# A nanobody against a bacterial PAS domain S-box protein

The starting design is a 118-residue nanobody that rests its three CDR loops and part of its framework on a bacterial PAS domain S-box protein. All structures and binding outcomes here are computed predictions, not measurements.

The target, possibly a single domain of the protein: MSLFEVDLEFQQFRNSGEFYKQVFNSSVLPIIIHDMYFNIIDVNDKAISEFGYSKEEFLKLQIFDLHAESEIRNSLEVLEKMKKKDSLTVNTLFKRKDGSLFSAEATPCKINFKSSAFIHVHLQKIKTQD

The starting design: QWQLVESGGGLVQAGGSLRLSCTASGFSVSIYDMGWYRQTAGNEREWVAFITRKGNIAYADSVKGRFTISRDNAKNTVYLQMNSLKPEDTAVYYCAAYGKYGDGGEHWGQGTPVTVSS

Predicted complex (target, then binder):
Amino acid sequence: MSLFEVDLEFQQFRNSGEFYKQVFNSSVLPIIIHDMYFNIIDVNDKAISEFGYSKEEFLKLQIFDLHAESEIRNSLEVLEKMKKKDSLTVNTLFKRKDGSLFSAEATPCKINFKSSAFIHVHLQKIKTQD
Amino acid sequence: QWQLVESGGGLVQAGGSLRLSCTASGFSVSIYDMGWYRQTAGNEREWVAFITRKGNIAYADSVKGRFTISRDNAKNTVYLQMNSLKPEDTAVYYCAAYGKYGDGGEHWGQGTPVTVSS
Repeated sequence: MSLFEVDLEFQQFRNSGEFYKQVFNSSVLPIIIHDMYFNIIDVNDKAISEFGYSKEEFLKLQIFDLHAESEIRNSLEVLEKMKKKDSLTVNTLFKRKDGSLFSAEATPCKINFKSSAFIHVHLQKIKTQD
Repeated sequence: QWQLVESGGGLVQAGGSLRLSCTASGFSVSIYDMGWYRQTAGNEREWVAFITRKGNIAYADSVKGRFTISRDNAKNTVYLQMNSLKPEDTAVYYCAAYGKYGDGGEHWGQGTPVTVSS
């Protein structure tokens, strides 16, 4: 395969949806994408392993389902702030499918698409004890 | 197509009660998240109460214990029962519905004014 053919092949790959899927799933942090209305749109492999939901299960959830029940108010406040800001950092308590809890620093970032916005969130677990 | 119509606002004395109604058309309240907000002149809308499509409920601290949100799927209506009203509850109250991307996003009613006199 010539250097020219390799370069074209990588350019096509880089511009494909597959390239973005591989970058998304190679992250060491859980990533969740949701719309401005709390609906989960996509998740990476690390989020699947951390929370214990399959991707199919995740896509039926809202971000409320990933938090302890007391966090609905905080989710509404974060969303209202995200209407005016490109990103935030918040510490919150997450709940896995099996009901176990973990604390994480969540970093919602706004992604604009046409006239709409989506929220990209990555999670960094907070070590509270060993 | 999507419409939310609030009703039940009015003038009430402090300590009194009102029940606000929000009737939806073009969608079912059972499958969308629903909320009540309020706004005074010159201020941003303030969240009051929220009910998720799964039935989880949350309230703003300022109304907790006094206000109750509920949903009647048969009437396609969301209610806000407001008890022990205070003058600071005076506002225009708005109902909101949260869809998802591709469903037109968030939808708002025109509002119903509530005045609480001392």

Numbering is sequential along each chain, not by an antibody scheme. Target residues are always identified as such; all others belong to the binder.

Framework Trp47 and CDR2 Phe50, Thr52 and Ala58 cover a largely hydrophobic surface formed by target Phe38, Phe64, Ile72, Arg73 and Leu76. Around it, Glu44, Lys54 and Asp61 form salt bridges with target Lys84, Asp65 and Arg73, respectively. CDR3 follows the target loop from Asp35 to Asn39, with Tyr101 reaching target Ser116 and Phe118. Each step modifies the working design, the best one found so far.

## Step 1: K54R and G105L

Lys54 in CDR2, paired with target Asp65, becomes arginine. Gly105 in CDR3, which grazes target Tyr37, becomes leucine. The variant should bind less tightly than the starting design, according to the prediction, and is set aside.

Arg54 keeps the salt bridge, and Leu105 adds little contact. Elsewhere, the Glu44 bridge to target Lys84 disappears, as do CDR3 contacts with target Asp35 and Asn39. The binder may have shifted, though neither substitution can be singled out.

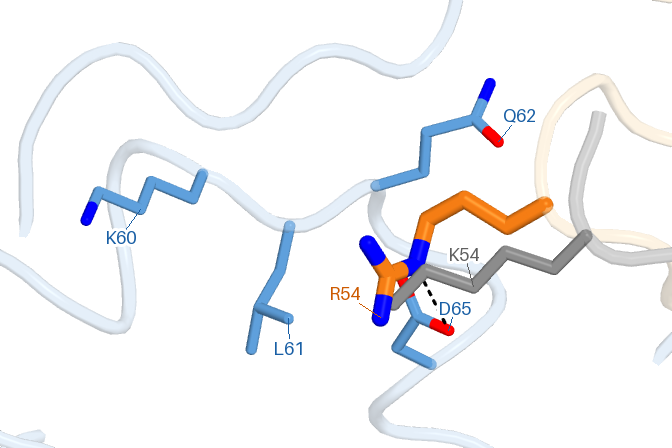
K54R near target Gln62 and Asp65, with the old side chain gray, the new one orange and target residues blue. Here and below, any dashes link polar atoms that lie close in one sampled model; the text follows the consensus of the predictions, so the two can differ.

## Step 2: D33S and K100R

Asp33 in CDR1 hydrogen-bonds to target Gln62, and Lys100 in CDR3 lies against target Asn39. With serine and arginine in their places, the computed effect on binding is favorable, and both enter the working design.

Each new residue keeps its predecessor's contact, and Arg53 gains a hydrogen bond to the backbone of target Lys60. Serine may offer the same bond without the cost of partly burying a charge, but the credit belongs to the pair.

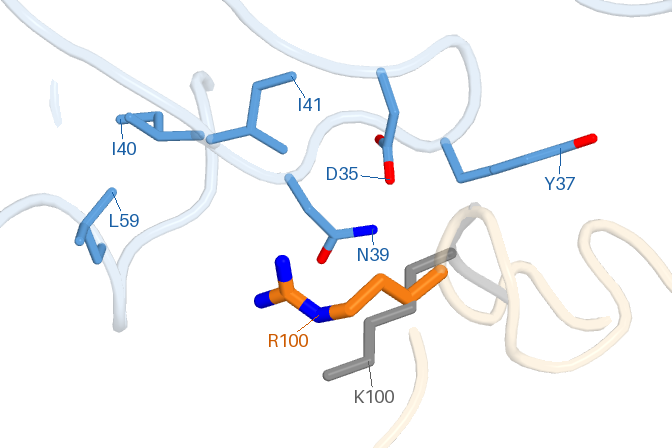
K100R beside target Asp35, Tyr37 and Asn39.

## Step 3: F50Y and Y101N

Tyrosine replaces Phe50, which sits among target Phe38, Phe64 and Leu76. Asparagine replaces Tyr101, which makes a backbone hydrogen bond to target Asp35 and touches target Phe113, Ser116 and Phe118. Think of this pair as a large downgrade to predicted binding; it is dropped.

Tyr50 keeps the same neighbors, while Asn101 only rests against target Asp35 and Phe118. The cost could come from a hydroxyl in a hydrophobic cluster, from the reduced CDR3 contact, or from both.

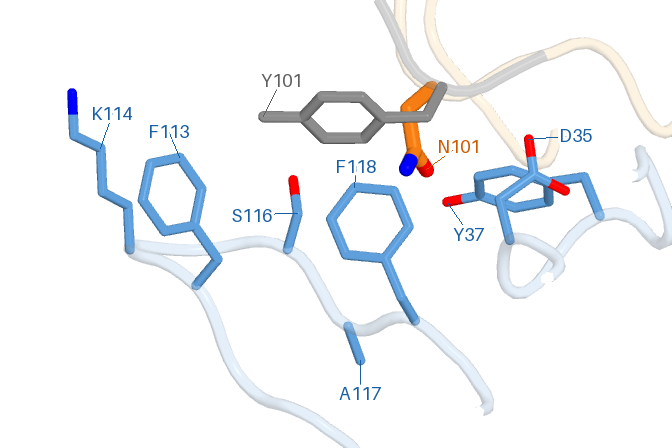
Y101N with target Asp35, Phe113, Ser116 and Phe118.

## Step 4: K54R and Y101D

Lys54, the partner of target Asp65, becomes arginine, and Tyr101, spanning target Asp35, Phe113, Ser116 and Phe118, becomes aspartate. Predicted affinity is flagged as down, so the working design stands.

Arg54 preserves the bridge, but Asp101 touches only target Tyr37. A negative charge near target Asp35 is plausibly unwelcome.

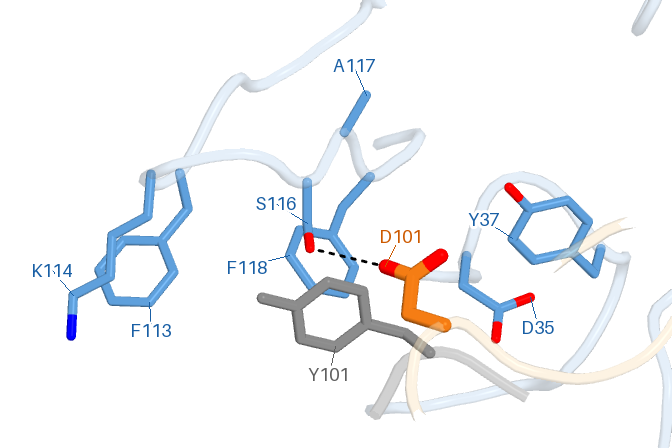
Y101D with target Asp35, Tyr37, Phe113 and Phe118.

## Step 5: A58V and Y98F

Ala58 in CDR2, against target Ile72 and Arg73, grows to valine. Tyr98 in CDR3, against target Tyr37 and Phe38, loses its hydroxyl. In short, the pair pushes predicted binding upward, and both are carried forward.

Val58 and Phe98 keep the same partners, and Tyr59 gains a backbone hydrogen bond to target Arg73. Both substitutions make existing contacts more hydrophobic, which probably suits these surfaces, although their separate shares are unknown.

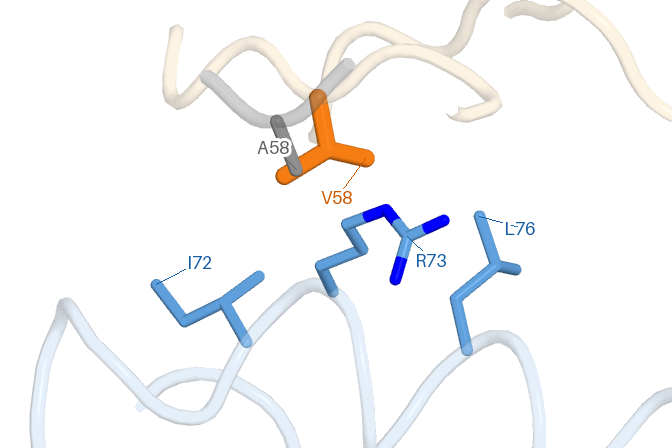
A58V beside target Ile72, Arg73 and Leu76.

## Step 6: Y32F and G105N

Tyr32 in CDR1, with no stable target contact, becomes phenylalanine, and Gly105, at the edge of target Tyr37, becomes asparagine. Owing to these substitutions, the modelled complex weakens, and neither is kept.

Phe32 stays off the target while Asn105 settles against target Tyr37. Arg53 and Phe98 gain polar contacts, but Tyr101 loses its hold on target Asp35 and Ser116. This mixed exchange does not clearly explain the decline.

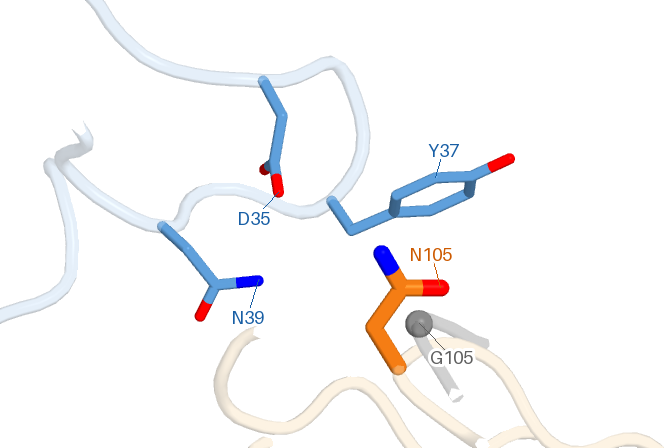
G105N near target Asp35, Tyr37 and Asn39, with the old binder laid onto the new pose.

## Step 7: K54R and D103G

Arginine replaces Lys54 opposite target Asp65, and glycine replaces Asp103, a CDR3 residue without a lasting target contact. The variant is expected to bind about as well as the working design, which stays in place.

Arg54 holds the bridge but approaches the like charge of target Lys95, and Gly103 remains unengaged. Arg53 gains a bridge to target Asp65 and Phe98 a backbone bond to target Gln62, while Tyr101 loses contacts. Gains and losses may simply cancel.

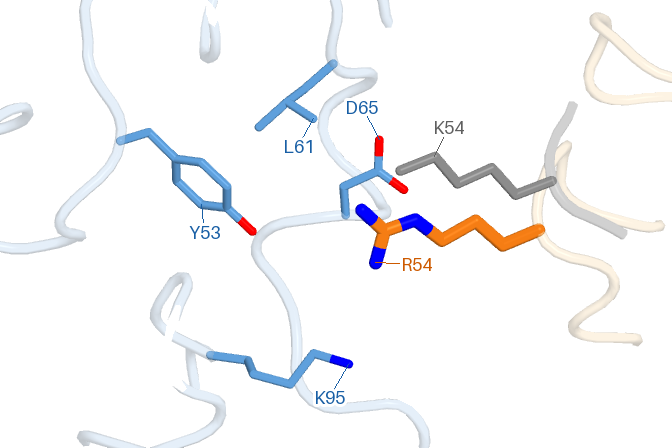
K54R with target Asp65 and Lys95.

## Step 8: T52M and G105W

Thr52 in CDR2 rests on target Phe64, and Gly105 skims target Tyr37. With methionine and tryptophan there, the computed verdict on binding is strongly unfavorable, and the pair is discarded.

The binder can no longer be placed reliably, so new contacts cannot be read. Both side chains are much larger, making crowding a reasonable guess.

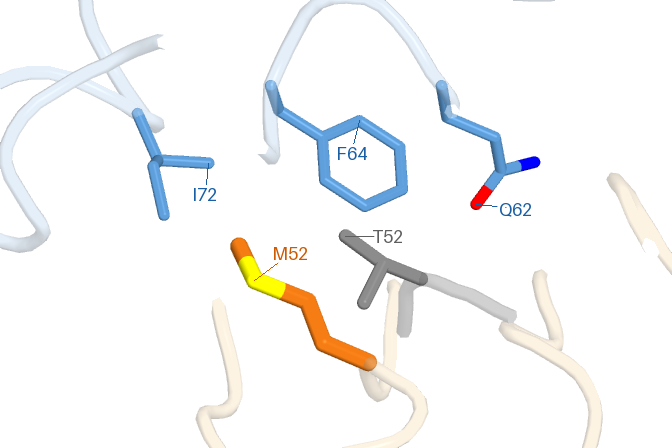
T52M with target Gln62, Phe64 and Ile72.

## Step 9: K54R and N56S

Within CDR2, Lys54 at target Asp65 becomes arginine, and Asn56, lying on target Ile72, becomes serine. Think of these as neutral for predicted binding; the working design is unchanged.

Arg54 retains the bridge. Ser56 trades the packing for a hydrogen bond to target Glu69, and Tyr59 loses its backbone bond to target Arg73. The new bond may offset those losses.

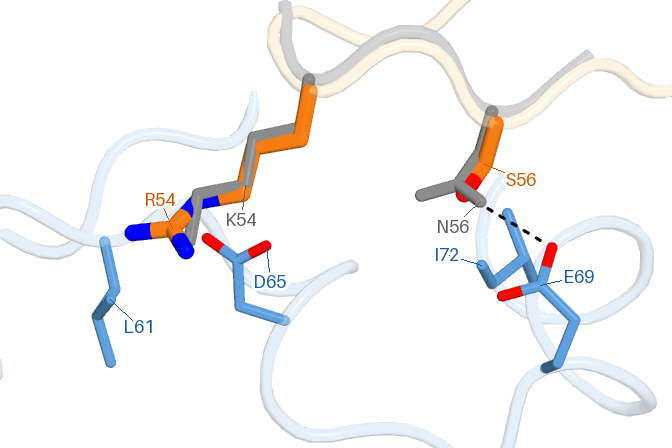
K54R and N56S with target Asp65, Glu69 and Ile72.

## Step 10: I31G and K54R

Ile31 in CDR1, which has no consistent target partner, becomes glycine, and Lys54, bridged to target Asp65, becomes arginine. Predicted affinity is flagged as up, and both join the working design.

Gly31 makes no steady contact, Arg54 keeps lysine's contacts, and Trp47 now also reaches target Glu80. K54R brings no gain in its earlier pairings, so glycine may be letting CDR1 settle differently, alone or with arginine's help. The contacts do not decide this.

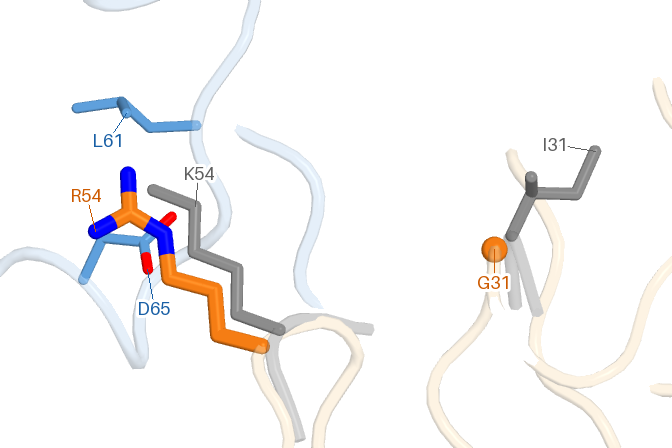
K54R and I31G, with target Leu61 and Asp65.

## Step 11: N56S and G105N

Asn56 on target Ile72 shortens to serine, and Gly105, just brushing target Tyr37, becomes asparagine. Put simply, the pair drives predicted binding sharply downward and is not retained.

Ser56 now only grazes target Glu69 and Ile72. Asn105 and Glu106 gain contacts with target Tyr37, but Trp47 loses target Glu77 and Glu80, and Tyr101 loses target Phe113. A looser fit along the target helix, without the serine hydrogen bond of step 9, may be responsible.

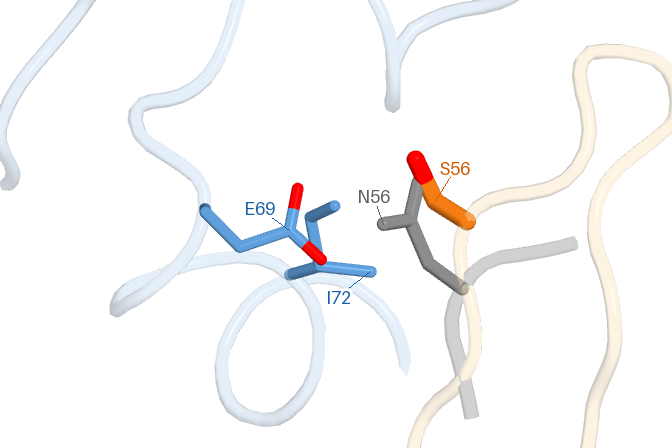
N56S beside target Glu69 and Ile72.

## Step 12: D103G and G105N

In CDR3, Asp103, with no regular target contact, becomes glycine, while Gly105, scarcely meeting target Tyr37, becomes asparagine. With these substitutions the modelled complex stays about as strong as before, and neither is adopted.

Gly103 remains unengaged and Asn105 leans on target Tyr37. Asn56 and Phe98 gain contacts with target Glu69 and Gln62, respectively, perhaps compensating as Tyr101 loses its bond to target Asp35 and part of its packing.

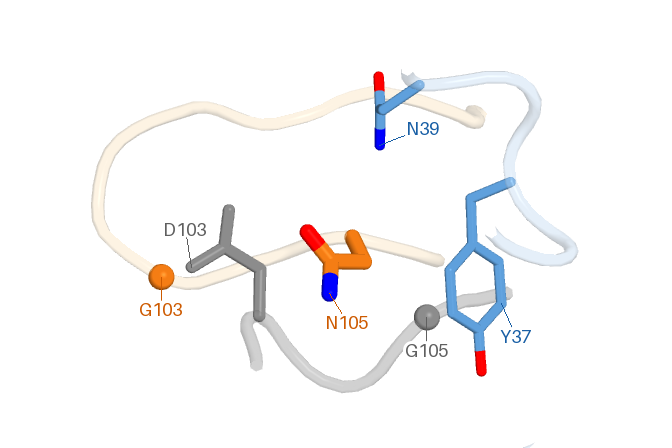
G105N and D103G with target Tyr37 and Asn39.

## Step 13: Y101T and G105N

Threonine replaces Tyr101, which contacts target Asp35, Phe113, Ser116 and Phe118, and asparagine replaces Gly105 beside target Tyr37. By prediction, this variant should bind about as well as the working design, which is retained.

Thr101 has no stable target contact. Asn105 meets target Tyr37, and Phe98 and Arg100 gain backbone hydrogen bonds to target Gln62 and Asn39, respectively. The tyrosine's contacts thus appear replaceable when the rest of CDR3 finds others.

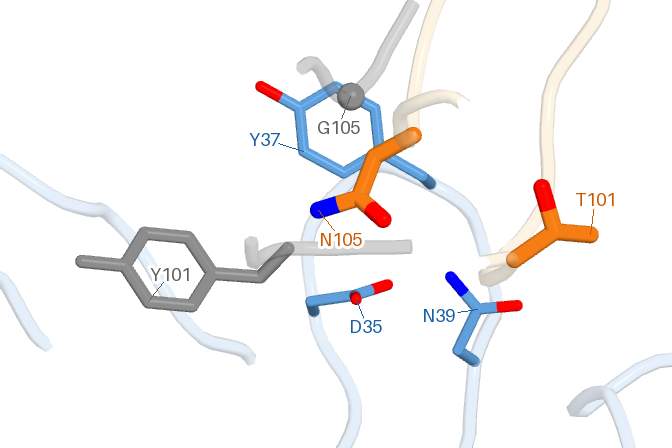
Y101T and G105N near target Asp35, Tyr37 and Asn39, with the old binder laid onto the new pose.

## Step 14: N56K and R100L

Asn56 on target Ile72 becomes lysine, and Arg100 on target Asn39 becomes leucine. Evaluated for predicted binding, the pair is heavily unfavorable and is left behind.

No dependable binding arrangement emerges. Lysine might be repelled by target Arg73, or leucine might suit the polar loop poorly, but there are no contacts to support either idea.

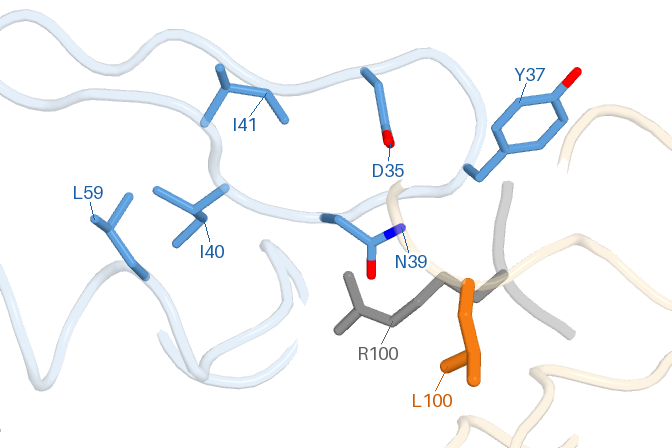
R100L with target Asp35, Tyr37 and Asn39.

## Step 15: Y32F and N56S

Tyr32, lacking a steady target partner, becomes phenylalanine, and Asn56 on target Ile72 becomes serine. Regard the combination as a large downgrade to expected binding; the working design stands.

Phe32 remains off the interface, and Ser56 hardly reaches target Glu69 and Ile72. Arg53 gains hydrogen bonds, but Trp47, Phe98 and Tyr101 lose target Glu80, Phe38 and Phe113, respectively. As in step 11, a serine without its bond accompanies lost aromatic packing, suggesting a wider loosening to which Y32F may contribute.

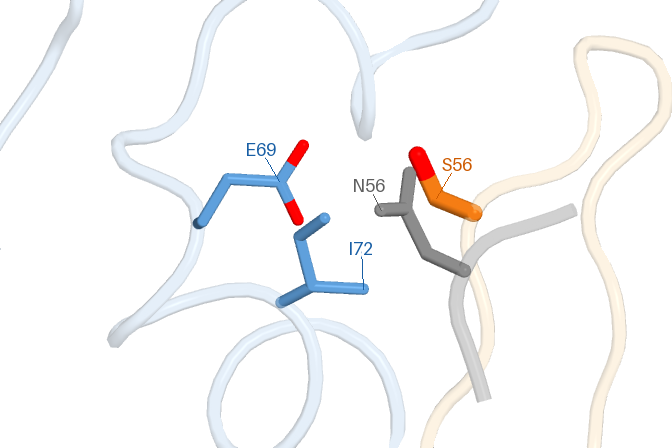
N56S with target Glu69 and Ile72.

## Step 16: Y59T and G105Y

Tyr59 in CDR2, whose backbone bonds to target Arg73, becomes threonine. Gly105, on the fringe of target Tyr37, becomes tyrosine. Predicted affinity is flagged as far down, and both are dropped.

Thr59 keeps the backbone bond. Tyr105 lies against target Tyr37, while Tyr101 loses its bond to target Asp35 and its contacts with target Phe113 and Ser116. The added ring may displace CDR3, or the removed one may have supported CDR2.

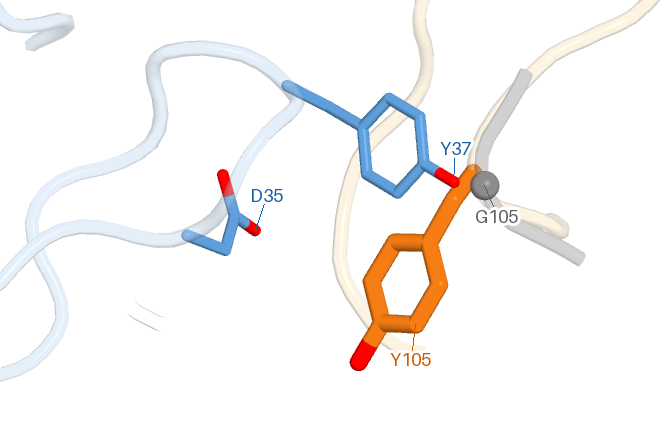
G105Y beside target Asp35 and Tyr37.

## Step 17: R53T and F98V

Arg53 in CDR2, which bonds to the backbone of target Lys60 and rests on target Gln62, becomes threonine. Phe98, against target Tyr37 and Phe38, becomes valine. In essence, the pair sends predicted binding steeply downward and is rejected.

The binder's placement becomes too uncertain to interpret. The shorter side chains plausibly fail to reach their former partners.

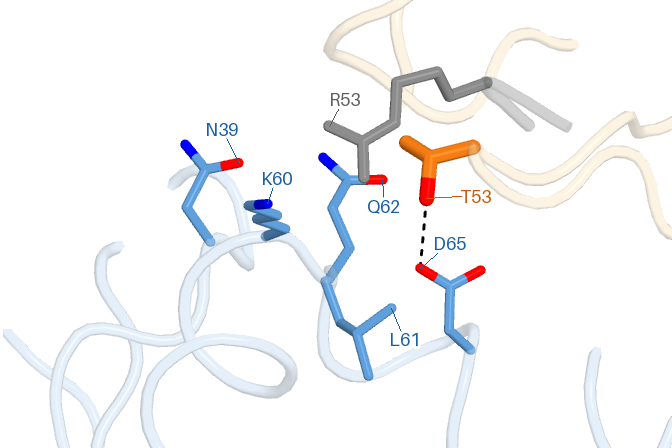
R53T with target Asn39, Lys60, Gln62 and Asp65.

## Step 18: R53W and R100I

Tryptophan replaces Arg53 at target Lys60 and Gln62, and isoleucine replaces Arg100 at target Asn39. Owing to this pair, the modelled complex weakens greatly, and the working design is kept.

Trp53 touches target Gln62 and hydrogen-bonds to target Asp65, but the bond to target Lys60 is gone. Ile100 moves to target Gln62, and Tyr101 loses much of its contact. Removing both positive charges may be costly near target Asp35 and Asp65.

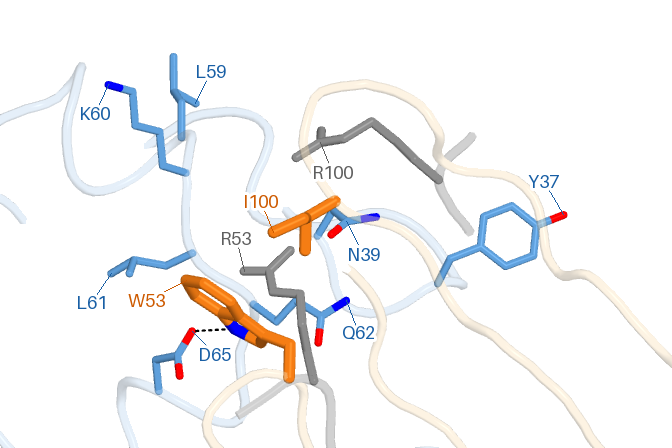
R53W and R100I with target Asn39, Lys60, Gln62 and Asp65.

## The resulting design

The best design is that of step 10, carrying I31G, D33S, K54R, A58V, Y98F and K100R. It is predicted to bind far better than the start, with a confidently modelled interface.

Its sequence: QWQLVESGGGLVQAGGSLRLSCTASGFSVSGYSMGWYRQTAGNEREWVAFITRRGNIVYADSVKGRFTISRDNAKNTVYLQMNSLKPEDTAVYYCAAFGRYGDGGEHWGQGTPVTVSS

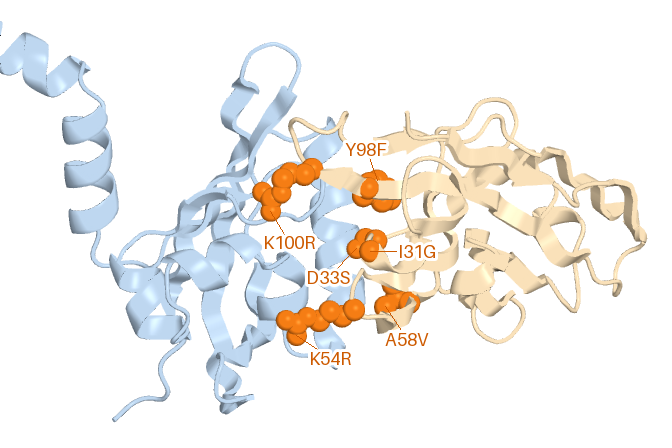
The whole final complex, with the target pale blue, the binder pale orange and side chains that differ from the start as orange spheres.

## What this target wants from a binder

The predictions favor a hydrophobic center: Trp47, Phe50, a compact Thr52 and Val58 over target Phe38, Phe64, Ile72 and Leu76, with Phe98 against target Tyr37 and Phe38. Around it they favor a small hydrogen-bonding residue at 33 for target Gln62, arginines at 53 and 100 for the target's Lys60 backbone and Asn39, and a positive charge at 54 for target Asp65. Glu44 and Asp61 supply further salt bridges, though they, like Trp47, are never varied. Position 31 needs no side chain.

Asparagine is the safer choice at 56, where serine breaks even only in the variant in which it bonds to target Glu69. Tyr101 covers the target's Phe113 and Phe118, yet threonine is tolerated alongside Asn105. Glycine suffices at 105, since added packing on target Tyr37 never yields a predicted gain.

Because every substitution comes in a pair, the cautions apply to combinations. The predictions disfavor those that add a large side chain at 52 or 105, put a hydroxyl on Phe50, remove one from Tyr32, shrink Tyr59 or Phe98, place aspartate or asparagine at 101, or replace Arg53 or Arg100 with an uncharged residue.